Student: The target is an alpha/beta fold hydrolase from Enterobacteriaceae, possibly just one domain.

Target sequence: MNTIYERGASPFIPGFELRDVVLENGIMLRVAIGGSGAPLVMLHGHPQNHVTWRKVAPELAKYYTVILPDLRGYGDSSKPASDETHRPYSKRVMANDIVMLMNALQIQTFSFIGDG

Starting antibody Fv: VH: QVQLQQSGAELARPGASVKLSCKASGYTFNWYPMNWVKQRTGQGLEWIGEINPYLGLIYYNEKFKGKATLTADKSSSTAYMQLSSLTSEDSAVYFCTRVNGDFSGGPPYFDYWGQGTLVTVSA VL: QAVVTQESALTTSPGETVTLTCRSSTGAITDDDFANWVQEKPDHLFTGLIGGTSNRLPGVPARFSGSLIGDKAALTITGAQTEDEAIYFCALKYNNVWVFGGGTKLTVL

Co-folded model of the target and the binder:
């Protein structure tokens, strides 16, 4: 059972709301969500957070339901202490977080845009 | 057959609240935002707000923030609008209408409309 | 807040071509404003006609077309019929907010 906490309007991205989503693996991801239409997930790069999309996301939200997570270790998402090594932040682990996030949001199909 | 079946007429006193319903059938409720529109006699349409049942995203016309509260029950395919602190200005016919096109990434449009619910507020 | 303006009333005759317009207070209407046209017939019978500026909804007669003309969105009825007598609303989407025009009452005599 996933837990989703509503956190109110984004102070950074007009028209977007913030949620904290506790994943099945115990990681909490901060997510900004806005717009309407087909789901589009936008993934920031290192060392950014979801606010990197603030200039583009409102325009895309005219056409998509835009979903902007902070990846683990970034922004307001969980930062697992790493003994802490490469494994907790491997591409596979972080990709699994996104799959779990989509499951928690009950999204079966989506498009995404990554920044590297 | 897509259908939006709205609840029956409401008669209320000033200061009360009413909760209107819009039951959807003939399509997958989650994938289409539901919108609410107010029409007063002899006046045009006012858009009240939109709820996306898919993620529970809700957008309001600023004029109706605090007046209208939108909710949805995905298991019954029903959208709801509660109007609070009623005044005579709230007497109108209220419509639900479905937005299509969004989920396919296309431009959004209003395709199906409910039959309307008359709300009468009188002392 | 954006204001959407339409002609209050127009009169036409069967077989004539008539154009209804829709103007935004924020500037020229583009495809990104998602102009919609909706028809209201007596007893609150609403029917979607056009979305995305020019896309005719399924089942809408081919005599209805949508376009951009200058700064405005337009609904053109080519060969108007008596059954087209109705009120026509345009709506524009500004970010996450829809704004309806005041409606145009079309009389077909």
């Amino acid at each position: 059972m996933n837990t989703i906490y509503e956190r109110g309007a984004s102070p950074f991205i007009p028209g977007f709301e913030l949620r904290d989503v506790v994943l099945e693996n115990g990681i909490m991801l901060r997510v900004a969500i806005g717009g309407s239409g087909a789901p589009l997930v936008m993934l920031h790069g290192h060392p950014q957070n979801h606010v990197t999309w603030r200039k583009v996301a409102p325009e895309l939200a005219k056409y998509y339901t835009v979903i902007l997570p902070d990846l683990r270790g970034y922004g307001d998402s969980s930062k697992p202490a790493s003994d802490e090594t490469h494994r907790p932040y491997s591409k596979r682990v972080m990709a699994n977080d996104i799959v779990m996030l989509m499951n928690a949001l009950q999204i079966q199909t989506f498009s995404f845009i990554g920044d590297g | 057959q897509v259908q939006l079946q709205q609840s029956g007429a409401e008669l209320a006193r000033p200061g009360a609240s009413v909760k209107l319903s819009c039951k959807a059938s003939g399509y997958t409720f989650n994938w289409y935002p539901m919108n609410w529109v107010k029409q007063r006699t002899g006046q045009g349409l006012e858009w009240i707000g939109e709820i996306n049942p898919y993620l529970g995203l809700i957008y309001y016309n600023e004029k109706f923030k605090g007046k209208a509260t939108l909710t949805a029950d995905k298991s019954s395919s029903t959208a709801y609008m509660q109007l609070s602190s009623l005044t005579s200005e709230d007497s109108a016919v209220y419509f639900c209408t479905r937005v299509n096109g969004d989920f396919s990434g296309g431009p959004p449009y209003f395709d199906y409309w409910g039959q309307g619910t008359l709300v009468t507020v009188s002392a | 807040q954006a204001v959407v303006t339409q002609e209050s009333a127009l009169t036409t005759s069967p077989g004539e071509t008539v154009t209804l317009t829709c103007r935004s207070s924020t500037g020229a209407i583009t495809d990104d404003d998602f102009a919609n046209w909706v028809q209201e017939k007596p007893d609150h019978l609403f029917t979607g006609l056009i979305g995305g500026t020019s896309n005719r909804l399924p089942g809408v007669p081919a005599r209805f077309s949508g376009s951009l003309i200058g700064d405005k969105a337009a609904l053109t009825i080519t060969g108007a019929q008596t059954e087209d007598e109705a009120i026509y609303f345009c709506a524009l989407k500004y970010n996450n907010v829809w704004v309806f025009g005041g409606g145009t009452k079309l009389t077909v005599l």

Tutor: All structures and binding effects discussed here are predicted, not measured.

Student: Numbering sequentially along the heavy chain (HC) and light chain (LC), what does HC D102S do?

Tutor: Predicted affinity is essentially unchanged, so the parent sequence stays. In CDR-H3, Asp102 hydrogen-bonds to target Ser36 and rests against Ser36 and Gly37. Serine keeps only the backbone bond to target Ala38, suggesting the other contacts add little.

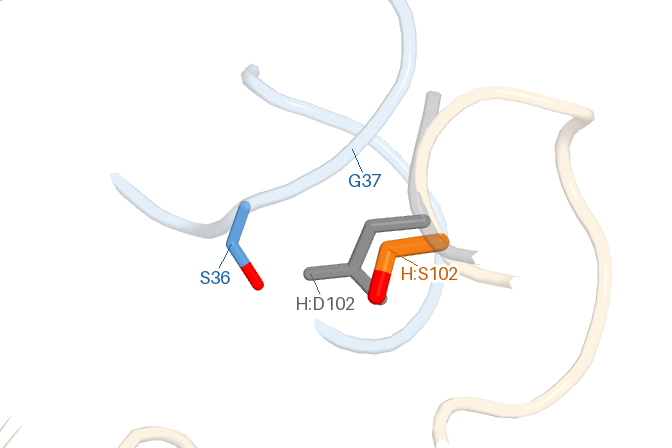
HC D102S near target Ser36 and Gly37, with the old side chain gray, the new one orange and target residues blue. Throughout, dashed lines are the polar contacts of just the one model drawn; the text goes by what most predictions agree on, which may be fewer bonds.

Student: What about HC L57I/D102E?

Tutor: This variant comes out behind in the prediction. Leu57 in CDR-H2 lies against target Glu17, Ile33 and Gly34. Isoleucine branches earlier and glutamate is longer than aspartate, but the variant cannot be placed reliably, so the cause is unclear.

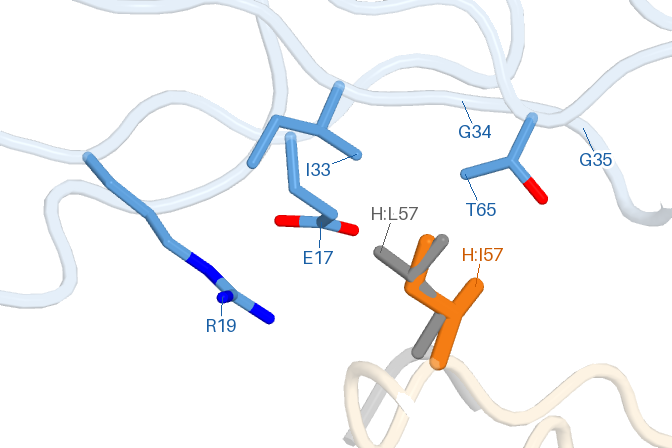
HC L57I with target Glu17, Arg19, Ile33 and Gly35.

Student: And HC L55M/Y59D, both in CDR-H2?

Tutor: Predicted affinity is lower. Leu55 meets target Leu105 and Ile107, and its backbone bonds to Arg19. Tyr59 covers target Gly35 and hydrogen-bonds to its backbone. Aspartate may be too short for that, but the uncertain pose leaves either substitution suspect.

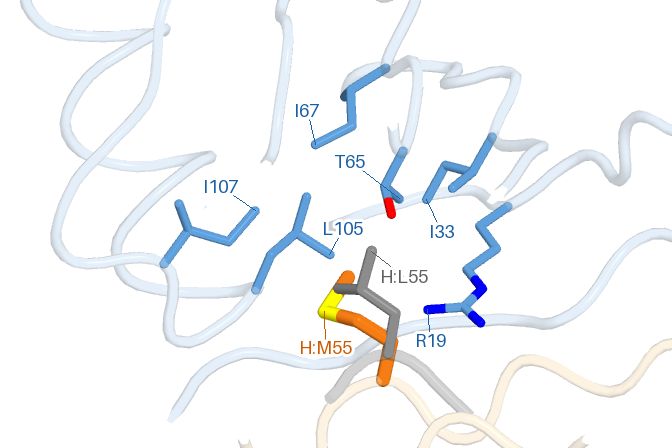
HC L55M, overlaid on the parent's pose, with target Arg19, Leu105 and Ile107.

Student: How does HC Y54W/G101V fare?

Tutor: It comes out ahead in the prediction and becomes the parent sequence. In CDR-H2, Trp54 keeps tyrosine's contacts with target Pro39 and Ile107, adds Thr65 and hydrogen-bonds to the Leu105 backbone. Val101 reaches target Gly37 and Ala38, where glycine had no steady contact. Elsewhere, HC Glu50 replaces LC Lys93 in bonding to target Ser36, HC Lys74 loses target Gln106, and HC Leu55 leaves target Ile107. Added nonpolar contact may help, but neither substitution can be credited alone.

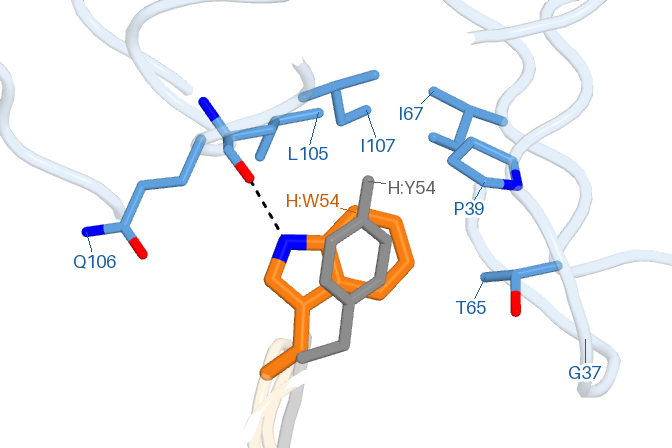
HC Y54W with target Pro39, Thr65, Leu105 and Ile107.

Student: What happens with LC D32T?

Tutor: Predicted affinity holds level, and the parent sequence remains. Asp32 in CDR-L1 hydrogen-bonds to target Tyr63, which threonine only grazes, so that bond seems dispensable.

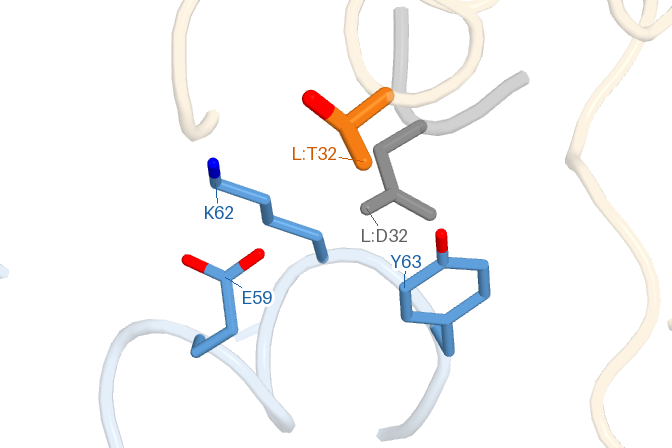
LC D32T with target Glu59, Lys62 and Tyr63.

Student: And HC W54N?

Tutor: Predicted affinity is higher, making this the new parent sequence. Asparagine gives up the ring's contacts with target Pro39, Thr65 and Ile107, but bonds to the backbone of both Leu105 and Gln106 and nestles against Gln106. Framework HC Lys74 regains its bond to target Gln106. A small polar group may suit this exposed backbone better than a bulky ring.

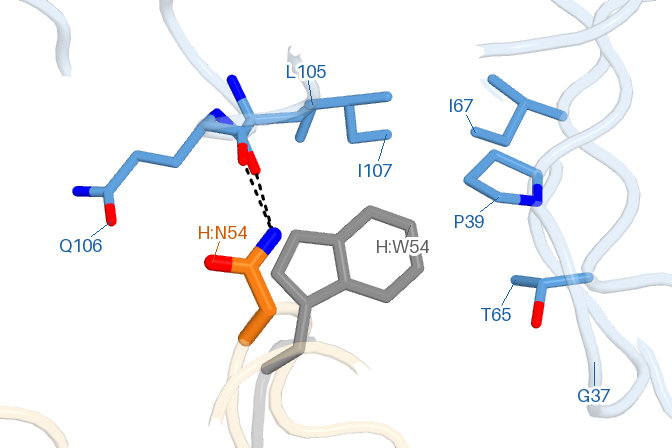
HC W54N with target Pro39, Leu105, Gln106 and Ile107.

Student: What comes of HC P53I/G56L?

Tutor: The pair comes out ahead in the prediction and joins the parent sequence. Contacts don't explain why. Neither residue at 53 steadily touches the target, and Leu56, like glycine, just brushes target Arg19. HC Asn54 even loses its bond to target Leu105, and HC Leu57 leaves target Ile33. Replacing proline and glycine might reshape CDR-H2.

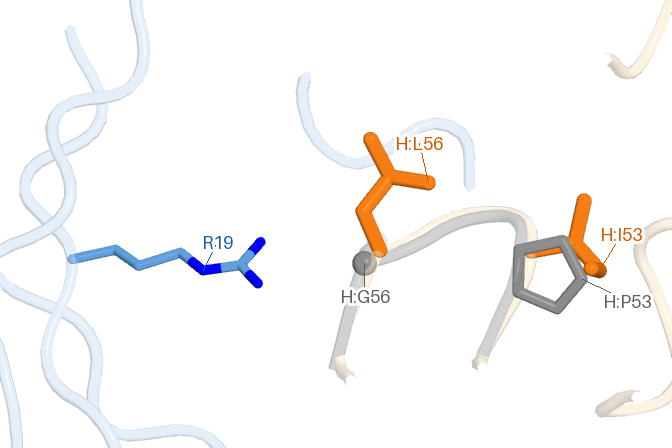
HC P53I/G56L with target Arg19.

Student: How about HC L55P with LC D32G?

Tutor: The prediction is about even, so neither is kept. Pro55 still meets target Leu105 and Ile107 and adds Thr65. Proline lacks a backbone NH, and the bond to target Arg19 passes to HC Leu56, while HC Leu57 trades target Glu17 for Ile33. LC Gly32 loses the bond to target Tyr63 but also removes a negative charge near Glu59. These effects may cancel.

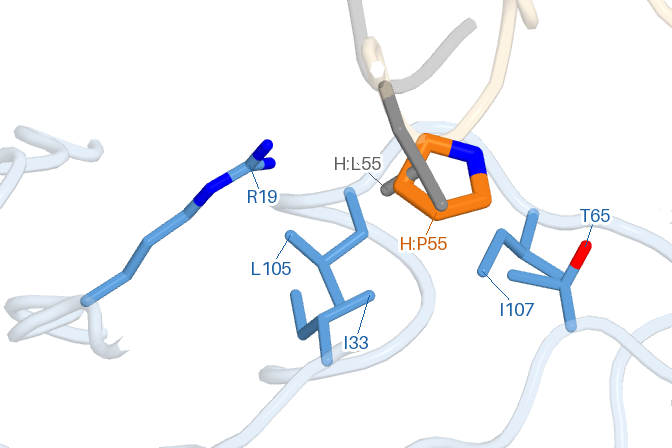
HC L55P with target Arg19, Thr65, Leu105 and Ile107.

Student: What does LC F34Y do?

Tutor: Predicted affinity is much lower. Phe34 in CDR-L1 sits against target Lys62 and Tyr63, whereas tyrosine scarcely reaches Tyr63. Contacts shift elsewhere too: HC Phe103 leaves target Ala38, and HC Leu55 swaps target Ile107 for Ile33. The added hydroxyl probably fits poorly and displaces the binder.

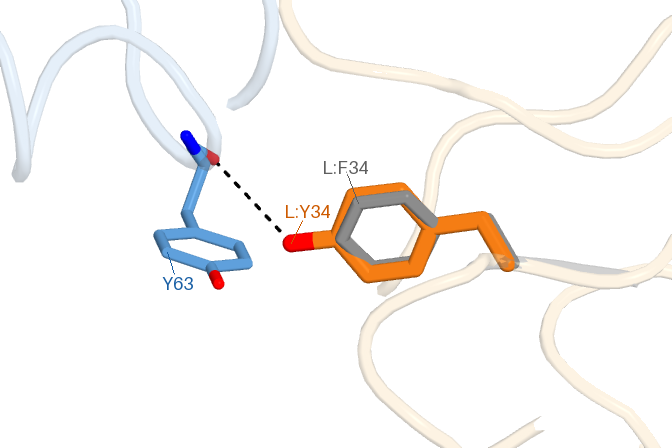
LC F34Y with target Tyr63, the old binder overlaid on the new pose.

Student: And HC V101L/F103S in CDR-H3?

Tutor: In the prediction, this one falls behind. Leu101 keeps target Gly37 but loses Ala38. Phe103 rests on target Ala38 and Thr109, while serine only skims Ala38, Tyr64 and Ser111. Reduced nonpolar contact is plausibly responsible, through either substitution or both.

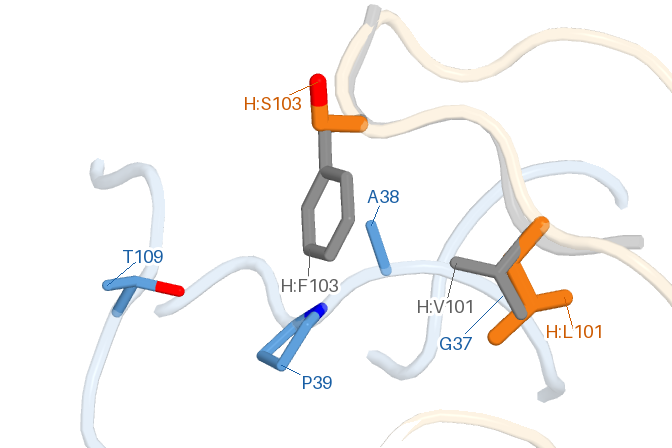
HC V101L/F103S with target Gly37, Ala38, Pro39 and Thr109.

Student: What about HC N54T?

Tutor: Predicted affinity is much the same, and Asn54 stays. Threonine still leans on target Gln106 without bonding to its backbone, so compact size may matter more than that hydrogen bond.

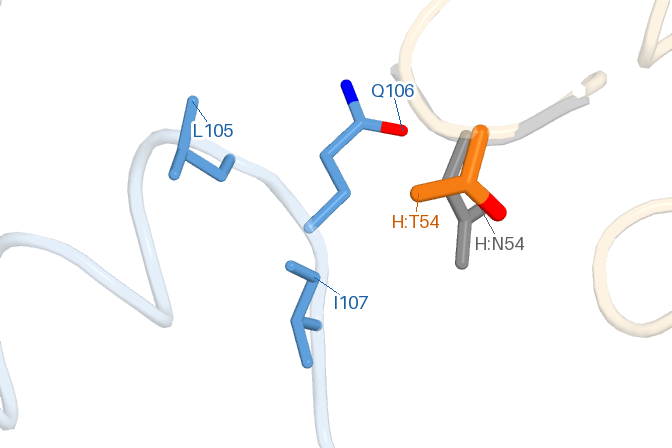
HC N54T with target Leu105, Gln106 and Ile107.

Student: And LC D32Y/F34D?

Tutor: It comes out far behind in the prediction, with no dependable pose. Since position 32 tolerates threonine and glycine, replacing the ring against target Lys62 and Tyr63 with a charge is a likely culprit, though bulky Tyr32 could also contribute.

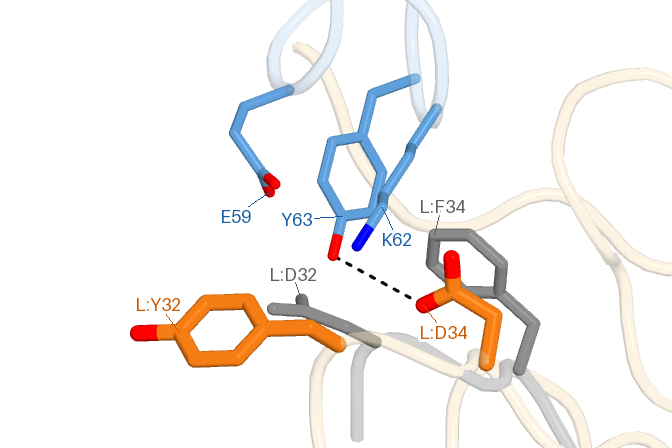
LC D32Y/F34D with target Glu59, Lys62 and Tyr63.

Student: How does HC N30S/N54Y compare?

Tutor: Predicted affinity is lower. Position 30 in CDR-H1 has no steady target contact either way. Tyr54 exchanges target Gln106 for Pro39 and Ile107, while HC Asn52 gains bonds to target Gly35 and Thr65. The result fits a preference for small residues at 54, although Ser30 could play a part.

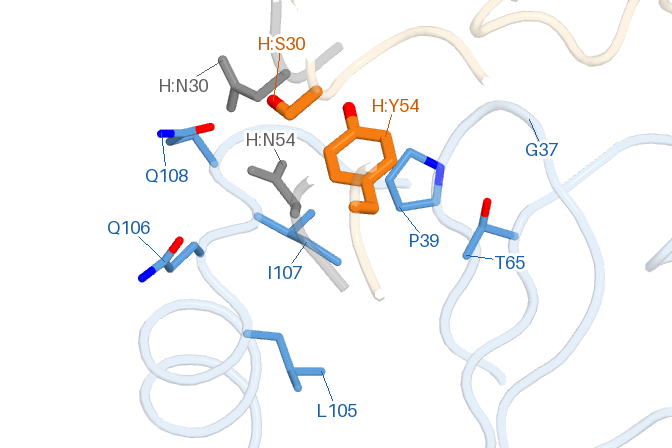
HC N30S/N54Y with target Pro39, Gln106 and Ile107.

Student: What about HC L56Q/G105F?

Tutor: Predicted affinity ends up far lower. Gln56, like leucine, hardly meets target Arg19. Gly105 in CDR-H3 grazes target Tyr63 and Tyr64, but phenylalanine finds no steady contact, and HC Val101 loses target Ala38. The loop may need glycine's flexibility, though Gln56 could share the blame.

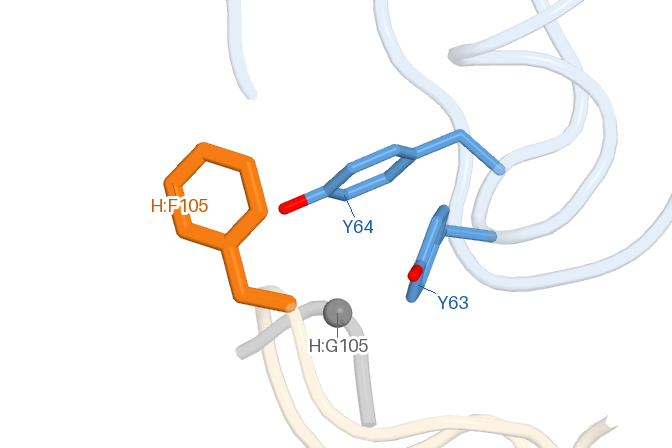
HC G105F with target Tyr63 and Tyr64.

Student: Which design is best overall?

Tutor: The one carrying HC P53I/Y54N/G56L/G101V. Its predicted affinity is far higher than the starting design's, with moderate confidence in the interface.

Final sequence: VH: QVQLQQSGAELARPGASVKLSCKASGYTFNWYPMNWVKQRTGQGLEWIGEININLLLIYYNEKFKGKATLTADKSSSTAYMQLSSLTSEDSAVYFCTRVNVDFSGGPPYFDYWGQGTLVTVSA VL: QAVVTQESALTTSPGETVTLTCRSSTGAITDDDFANWVQEKPDHLFTGLIGGTSNRLPGVPARFSGSLIGDKAALTITGAQTEDEAIYFCALKYNNVWVFGGGTKLTVL

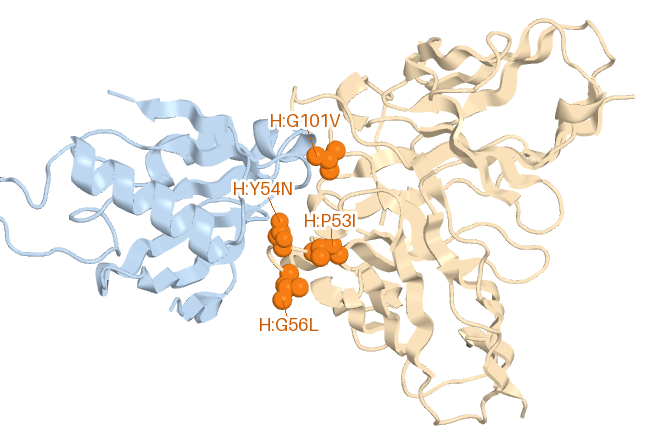
The final complex, with the target pale blue, the binder pale orange and side chains differing from the start as orange spheres.

Student: So what does this target want from a binder?

Tutor: The predictions favor nonpolar side chains on several patches: LC Phe34 on target Lys62 and Tyr63, HC Val101 and Phe103 around target Ala38, and HC Leu55, or perhaps proline, on target Leu105 and Ile107. They favor a small polar residue at HC 54 beside target Gln106, and the HC Ile53/Leu56 pair for unclear reasons. HC Leu57 by target Glu17, Tyr59 on target Gly35 and Gly105 near target Tyr63 seem worth keeping, though the evidence comes only from paired substitutions. LC 32 and HC 102 tolerate small neutral replacements. The predictions argue against tyrosine at LC 34, and less firmly against aspartate there, rings at HC 54 and bulk at HC 105.